# Substitutions in a nanobody directed at a DUF406 family protein

The target was a DUF406 family protein from Tolumonas: MTTVDHMEEVCEACGCVAEVGTIIRDGDDLVMIPVEGDNEEDARARQERYIAVAKEACPDVLVSSELQTVEDGVVLNTTLQFTCTAEKMIFEMRARFVR

The starting nanobody, numbered sequentially along its chain, was: QVQLVESGGGLVQAGDSLRLSCAASGRTSRIYLMAWFRQAPGKEREFVAAIVWNDGSTYYADSVRGRFTISKDNAKNTVNLRMNSLKSEDTAIYYCAADRLVFPSLLGQVDYYEYWGQGTQVTVSS

The predicted pose of the binder on its target:
Amino acid sequence: MTTVDHMEEVCEACGCVAEVGTIIRDGDDLVMIPVEGDNEEDARARQERYIAVAKEACPDVLVSSELQTVEDGVVLNTTLQFTCTAEKMIFEMRARFVR
Amino acid sequence: QVQLVESGGGLVQAGDSLRLSCAASGRTSRIYLMAWFRQAPGKEREFVAAIVWNDGSTYYADSVRGRFTISKDNAKNTVNLRMNSLKSEDTAIYYCAADRLVFPSLLGQVDYYEYWGQGTQVTVSS
Repeated sequence: MTTVDHMEEVCEACGCVAEVGTIIRDGDDLVMIPVEGDNEEDARARQERYIAVAKEACPDVLVSSELQTVEDGVVLNTTLQFTCTAEKMIFEMRARFVR
Repeated sequence: QVQLVESGGGLVQAGDSLRLSCAASGRTSRIYLMAWFRQAPGKEREFVAAIVWNDGSTYYADSVRGRFTISKDNAKNTVNLRMNSLKSEDTAIYYCAADRLVFPSLLGQVDYYEYWGQGTQVTVSS
């Protein structure tokens, strides 16, 4: 599932912009979402909704997770690695409706 | 539920400085983004500045860059806006806003934020 620790570069052949190299920068194609839940199963169910939207914007999106215990439940810190900034921005616009 | 309360507004002269504060209370452990907006008479509410709680990243509207500074105090769950070199066009009601998500491409959009304060008036006289 996760390959985040092997991703040092965004996809060089990202076609989502059509103008290669001008949009891809370190961190410009990465999104971190603190997915809240009452417990890990609840948080993962919410995470799946975000992943579904992410895969619509970028089928090759890479997902990693880190579970964190907090006062009233858990936070599943979700990292989505897109292939370019345009895909990330499309995801963010669509993901605002997931909530 | 999260509640936001702004303070620090007032009447000042052009060139003065002013510091606004926004105190968050309630279920604040799930707030990851806090921002300031402002609304001048007869205008739409516009983005001023934002701060991401986890990494401290800050964002500014072009009209305030270099003059305003947003900062946070983790211990008090507060966000501050230090406004230097105030101009008459900075006159507005300043609103604190917060959200449970951090989507940087949406920071300037009013309908993105889930929580809002009541606002504090800042008036800059010439």

All structures and binding outcomes described here were computed, not measured.

1. S29R/N54D/S57I gave a predicted gain in binding. The starting nanobody could not be placed reliably on the target, whereas this variant could, with R29 in CDR1 resting against target V70. In CDR2, neither D54 nor I57 made a lasting contact. The effects of the three substitutions could not be separated, and all entered the working design.

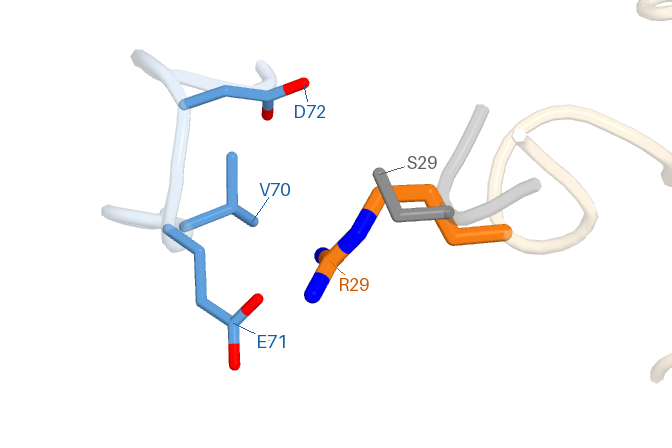
S29R beside target V70, E71 and D72, with the old side chain in gray, the new one in orange and target residues in blue. Dashes in these pictures mark polar contacts in a single prediction; the text follows the consensus of the predictions, so the two can differ.

2. After P104Y/D111E, predicted binding was reduced. In CDR3, P104 had only grazed target E92, and Y104 formed a backbone hydrogen bond to it. However, E111 lost the salt bridge that D111 had made with target R96, the pose shifted, and binder L106 left target M93. These losses may have outweighed the new bond, and the pair was dropped.

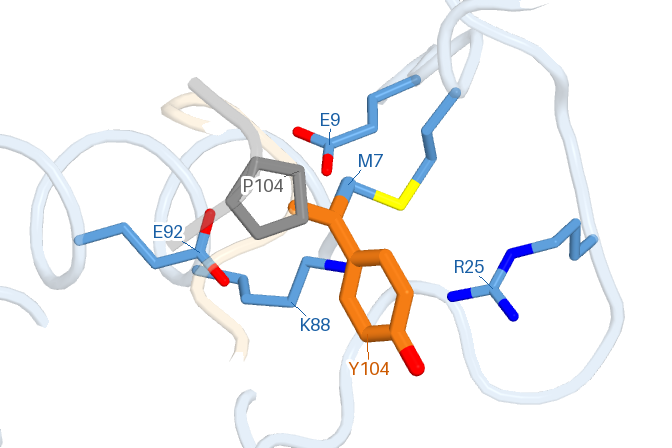
P104Y with target R25, K88 and E92.

3. Following R29F/D99G/L101P, the nanobody was predicted to bind far more weakly. R29 had lain against target V70, while binder D99 had formed a salt bridge with target R99 and binder L101 had leaned on that same arginine. No reliable pose remained. Removing the charges, or reshaping CDR3 with glycine and proline, could have been responsible. None was kept.

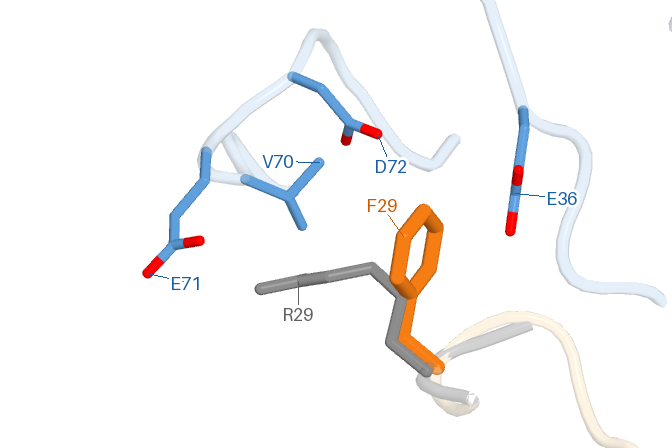
R29F, overlaid on the earlier design's pose, with target E36, V70, E71 and D72.

4. Swapping in P104D made the nanobody a stronger predicted binder. Where proline had offered little, aspartate formed a salt bridge with target K88 and a backbone hydrogen bond to target E92. Target R96 also gained packing from binder F103 and a hydrogen bond from binder Q109. These additions apparently outweighed the proximity of the new carboxylate to the negative charge of target E92. D104 was carried forward.

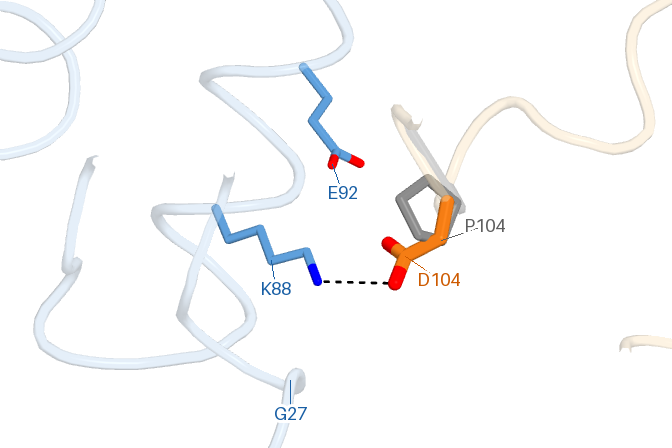
P104D with target G27, K88 and E92.

5. D99Y/V102Y/F103H produced a large predicted loss, leaving no dependable pose. Binder V102 had merely brushed target E92, but F103 had nestled among target V31, I33, F91, E92, A95 and R96. The more polar histidine probably suited this largely hydrophobic patch poorly, although D99Y also removed the charge paired with target R99. The working design stood.

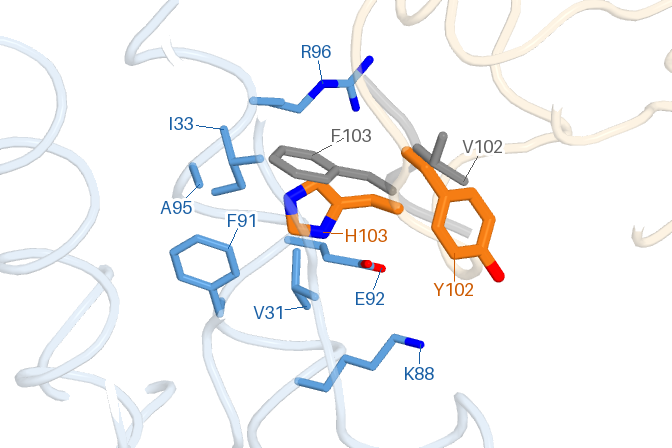
F103H and V102Y, overlaid on the earlier design's pose, with target V31, I33, F91, E92, A95 and R96.

6. Modelled binding after R29W/D99T/D111E was greatly reduced. In the working design, R29 touched target V70 and formed salt bridges with target E36 and D72, while binder D99 and D111 paired with target R99 and R96, respectively. The variant could not be positioned with confidence, perhaps because charge pairs in CDR1 and CDR3 were disturbed together. It was discarded.

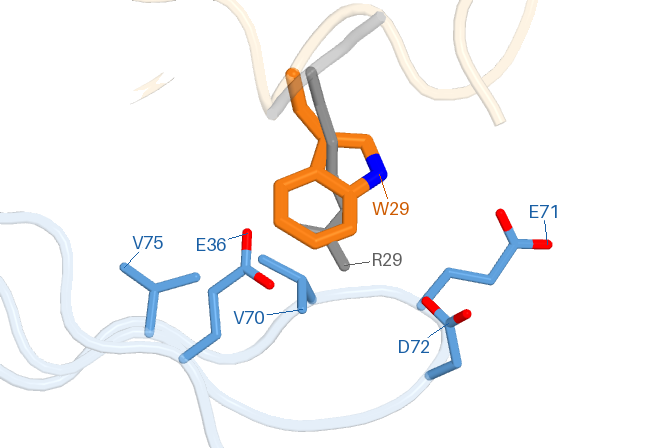
R29W with target E36, V70, D72 and V75.

7. Following R30S/L101I, the nanobody was expected to bind about as strongly as before. Binder R30 had formed salt bridges with target E36 and D72. Serine offered only a hydrogen bond to E36, but binder R27 gained a salt bridge with that glutamate, possibly compensating. Binder residue 101 moved from target R99 to target I33 and Y50, while binder F103 and Q109 lost contact with target R96. The pair was not adopted.

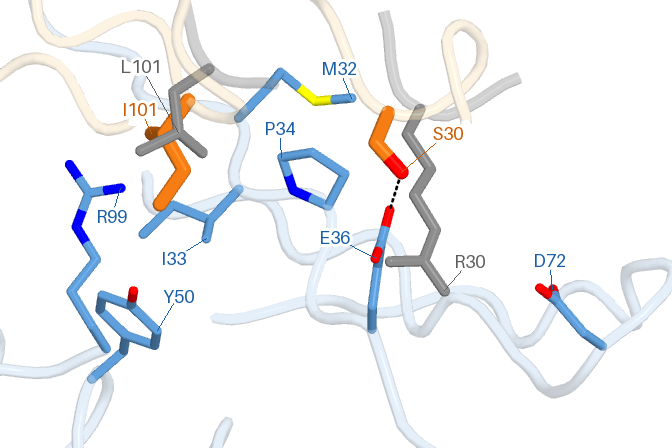
L101I and R30S with target I33, E36, Y50, D72 and R99.

8. Introducing R30S/D104E yielded a stronger predicted binder. S30 again hydrogen-bonded to target E36, and binder R27 again formed a salt bridge there. E104 preserved the salt bridge with target K88 and the backbone hydrogen bond to target E92, but its charge no longer crowded that of E92. The longer side chain plausibly eased repulsion, although D104E was not examined alone. Both substitutions joined the working design.

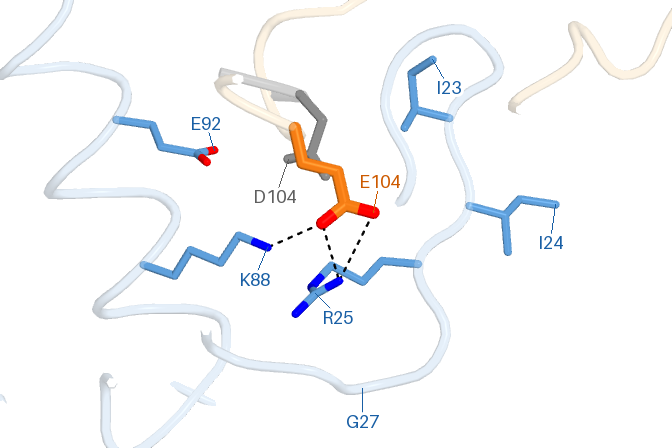
D104E with target R25, G27, K88 and E92.

9. R100W/F103V/L107E brought a large computed loss, with no credible pose. Binder R100 had only skimmed target P34, E36 and R99, and L107 had lacked a stable partner. F103, by contrast, had lain against target V31, I33, F91, E92 and A95. Valine was perhaps too small to cover that surface, though the added bulk and charge elsewhere in CDR3 could also have mattered. The variant was set aside.

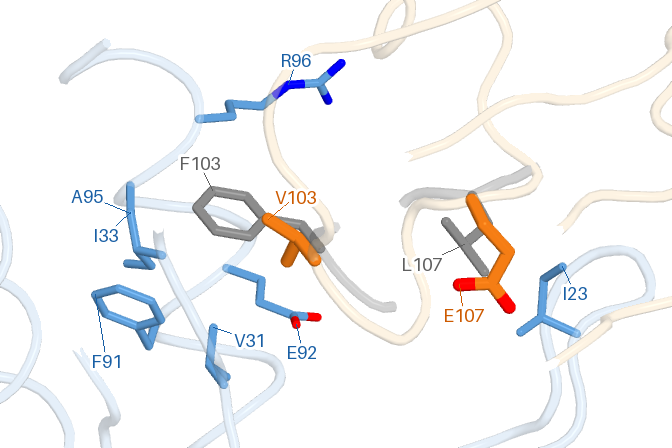
F103V and L107E, overlaid on the earlier design's pose, with target I23, V31, I33, F91, E92 and A95.

10. After Y32K/G108E, predicted binding improved. K32 lay against target P34 as the tyrosine had, binder position 108 remained without a regular partner, and binder L101 lost its packing against target R99. The contacts did not explain the improvement. Both substitutions were retained.

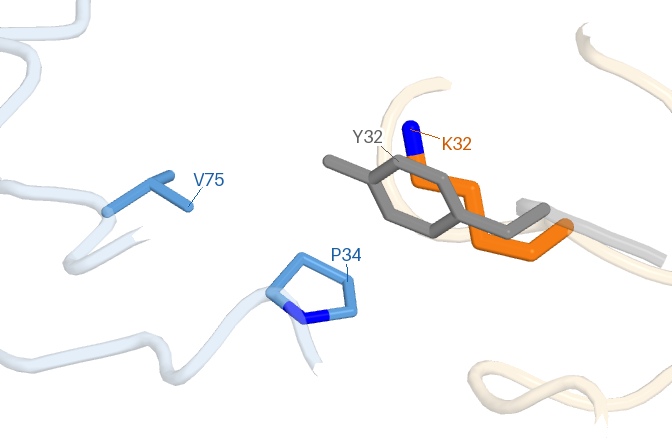
Y32K with target P34 and V75.

11. Following W53R/L101I, the nanobody was modelled as binding about as well as before. Neither tryptophan nor arginine at CDR2 position 53 engaged the target consistently, and isoleucine met target I33 just as leucine had. The hydrogen bond from binder S30 to target E36 disappeared without evident cost. The working design was unchanged.

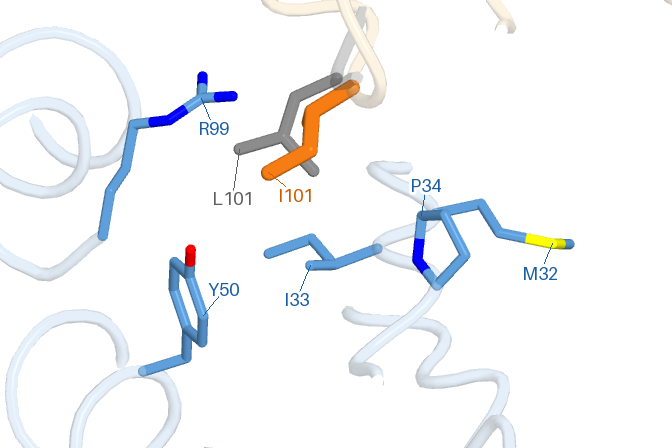
L101I with target M32, I33, P34, Y50 and R99.

12. Swapping in R29W/Y112H left a roughly equivalent predicted binder. W29 exchanged the arginine's salt bridge with target D72 for nonpolar contact with target V70 and V75. H112 made a backbone hydrogen bond to target R99, whereas tyrosine had scarcely reached target R96 and R99. Binder L101 regained target R99, but binder S30 and Q109 lost their hydrogen bonds to target E36 and R96. Gains and losses seemed to cancel, and neither substitution was kept. The tolerance of W29 here suggested that the loss in step 6 owed more to the altered aspartates, though the surrounding sequence differed.

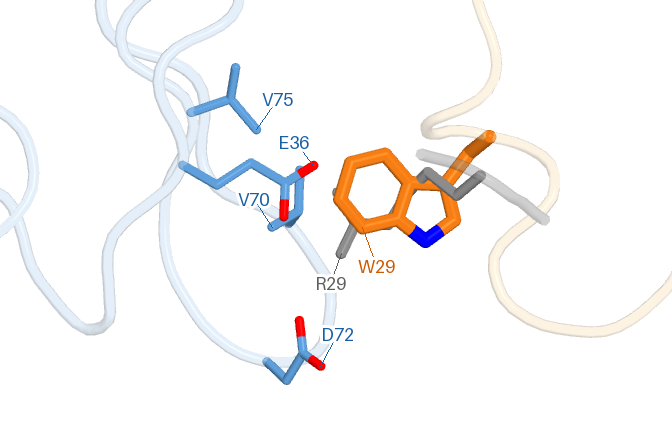
R29W with target E36, V70, D72 and V75.

13. L101I alone was predicted to be neutral. Both isomers rested against target I33, which suggested, in agreement with steps 7 and 11, that this hydrophobic contact was insensitive to side-chain branching. Leucine stayed.

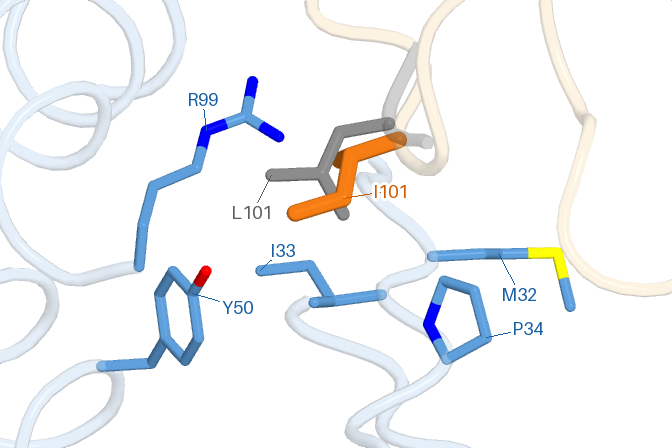
L101I beside target I33, P34, Y50 and R99.

14. Computed binding after D99E/E114Q was reduced. Binder position 114 remained at the fringe of target R99, but E99 failed to reproduce the aspartate's salt bridge with that arginine. In CDR1, S30 and K32 also lost their contacts with target E36 and P34. Since D99E preserved charge, its extra length was a plausible cause, although E114Q also removed an acid near the arginine. Neither was carried forward.

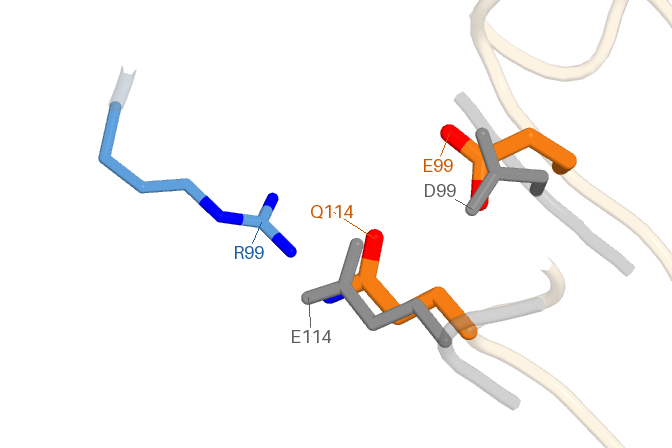
D99E and E114Q with target R99.

15. Following V52T, the nanobody was expected to bind much as before. Neither valine nor the similarly shaped, more polar threonine made a persistent target contact from this CDR2 position, which probably explained the indifference. Valine was retained.

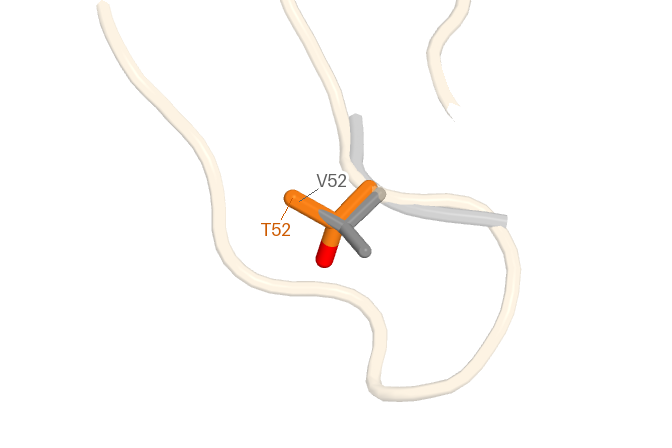
V52T, with no target residue near enough to be drawn.

16. Introducing K32G left a weaker predicted binder. Lysine, like tyrosine before it, had lain against target P34, whereas glycine made no lasting contact. The proline ring apparently needed a side chain to rest against, and glycine may also have loosened CDR1. K32 remained.

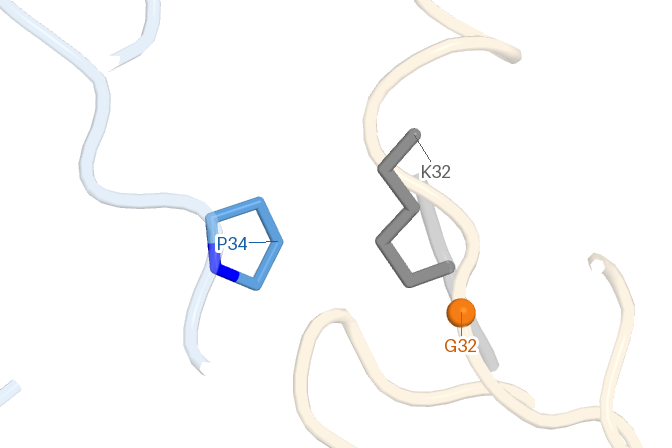
K32G with target P34.

The best design overall emerged from step 10 and carried S29R/R30S/Y32K/N54D/S57I/P104E/G108E. It was predicted to bind far better than the starting nanobody, with moderate confidence in the modelled interface.

Its sequence was: QVQLVESGGGLVQAGDSLRLSCAASGRTRSIKLMAWFRQAPGKEREFVAAIVWDDGITYYADSVRGRFTISKDNAKNTVNLRMNSLKSEDTAIYYCAADRLVFESLLEQVDYYEYWGQGTQVTVSS

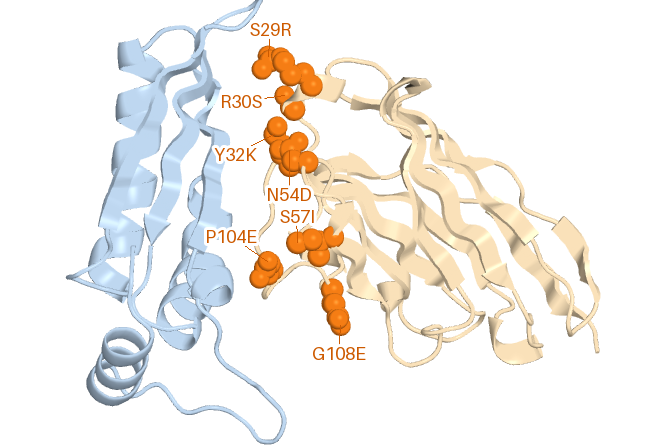
The whole final complex, with the target in pale blue, the binder in pale orange and side chains that differ from the start as orange spheres.

Taken together, the predictions favored a CDR3 with a hydrophobic center flanked by acids. Binder F103 covered target V31, I33, F91, E92 and A95. It was supported by leucine or isoleucine at position 101 against target I33, and by L106 against target E92, M93 and R96. Binder D99, E104 and D111 paired with target R99, K88 and R96, respectively, while binder S105 and Q109 hydrogen-bonded to target E92 and R96. The length of each acid appeared to matter: the better designs had aspartate at 99 and 111 but glutamate at 104, even though E104 lay near the like charge of target D28.

In CDR1, the favored arrangement placed R27 and R29 toward the acidic patch of target E36 and D72, a hydrogen-bonding serine at 30, and a side chain at 32 long enough to reach target P34. Tryptophan at 29 was tolerated alongside Y112H, and the CDR2 positions examined made no stable contact. The predictions disfavored glycine at binder position 32 and every variant that replaced binder D99, F103 or D111, although those three residues were only ever changed in combination with others.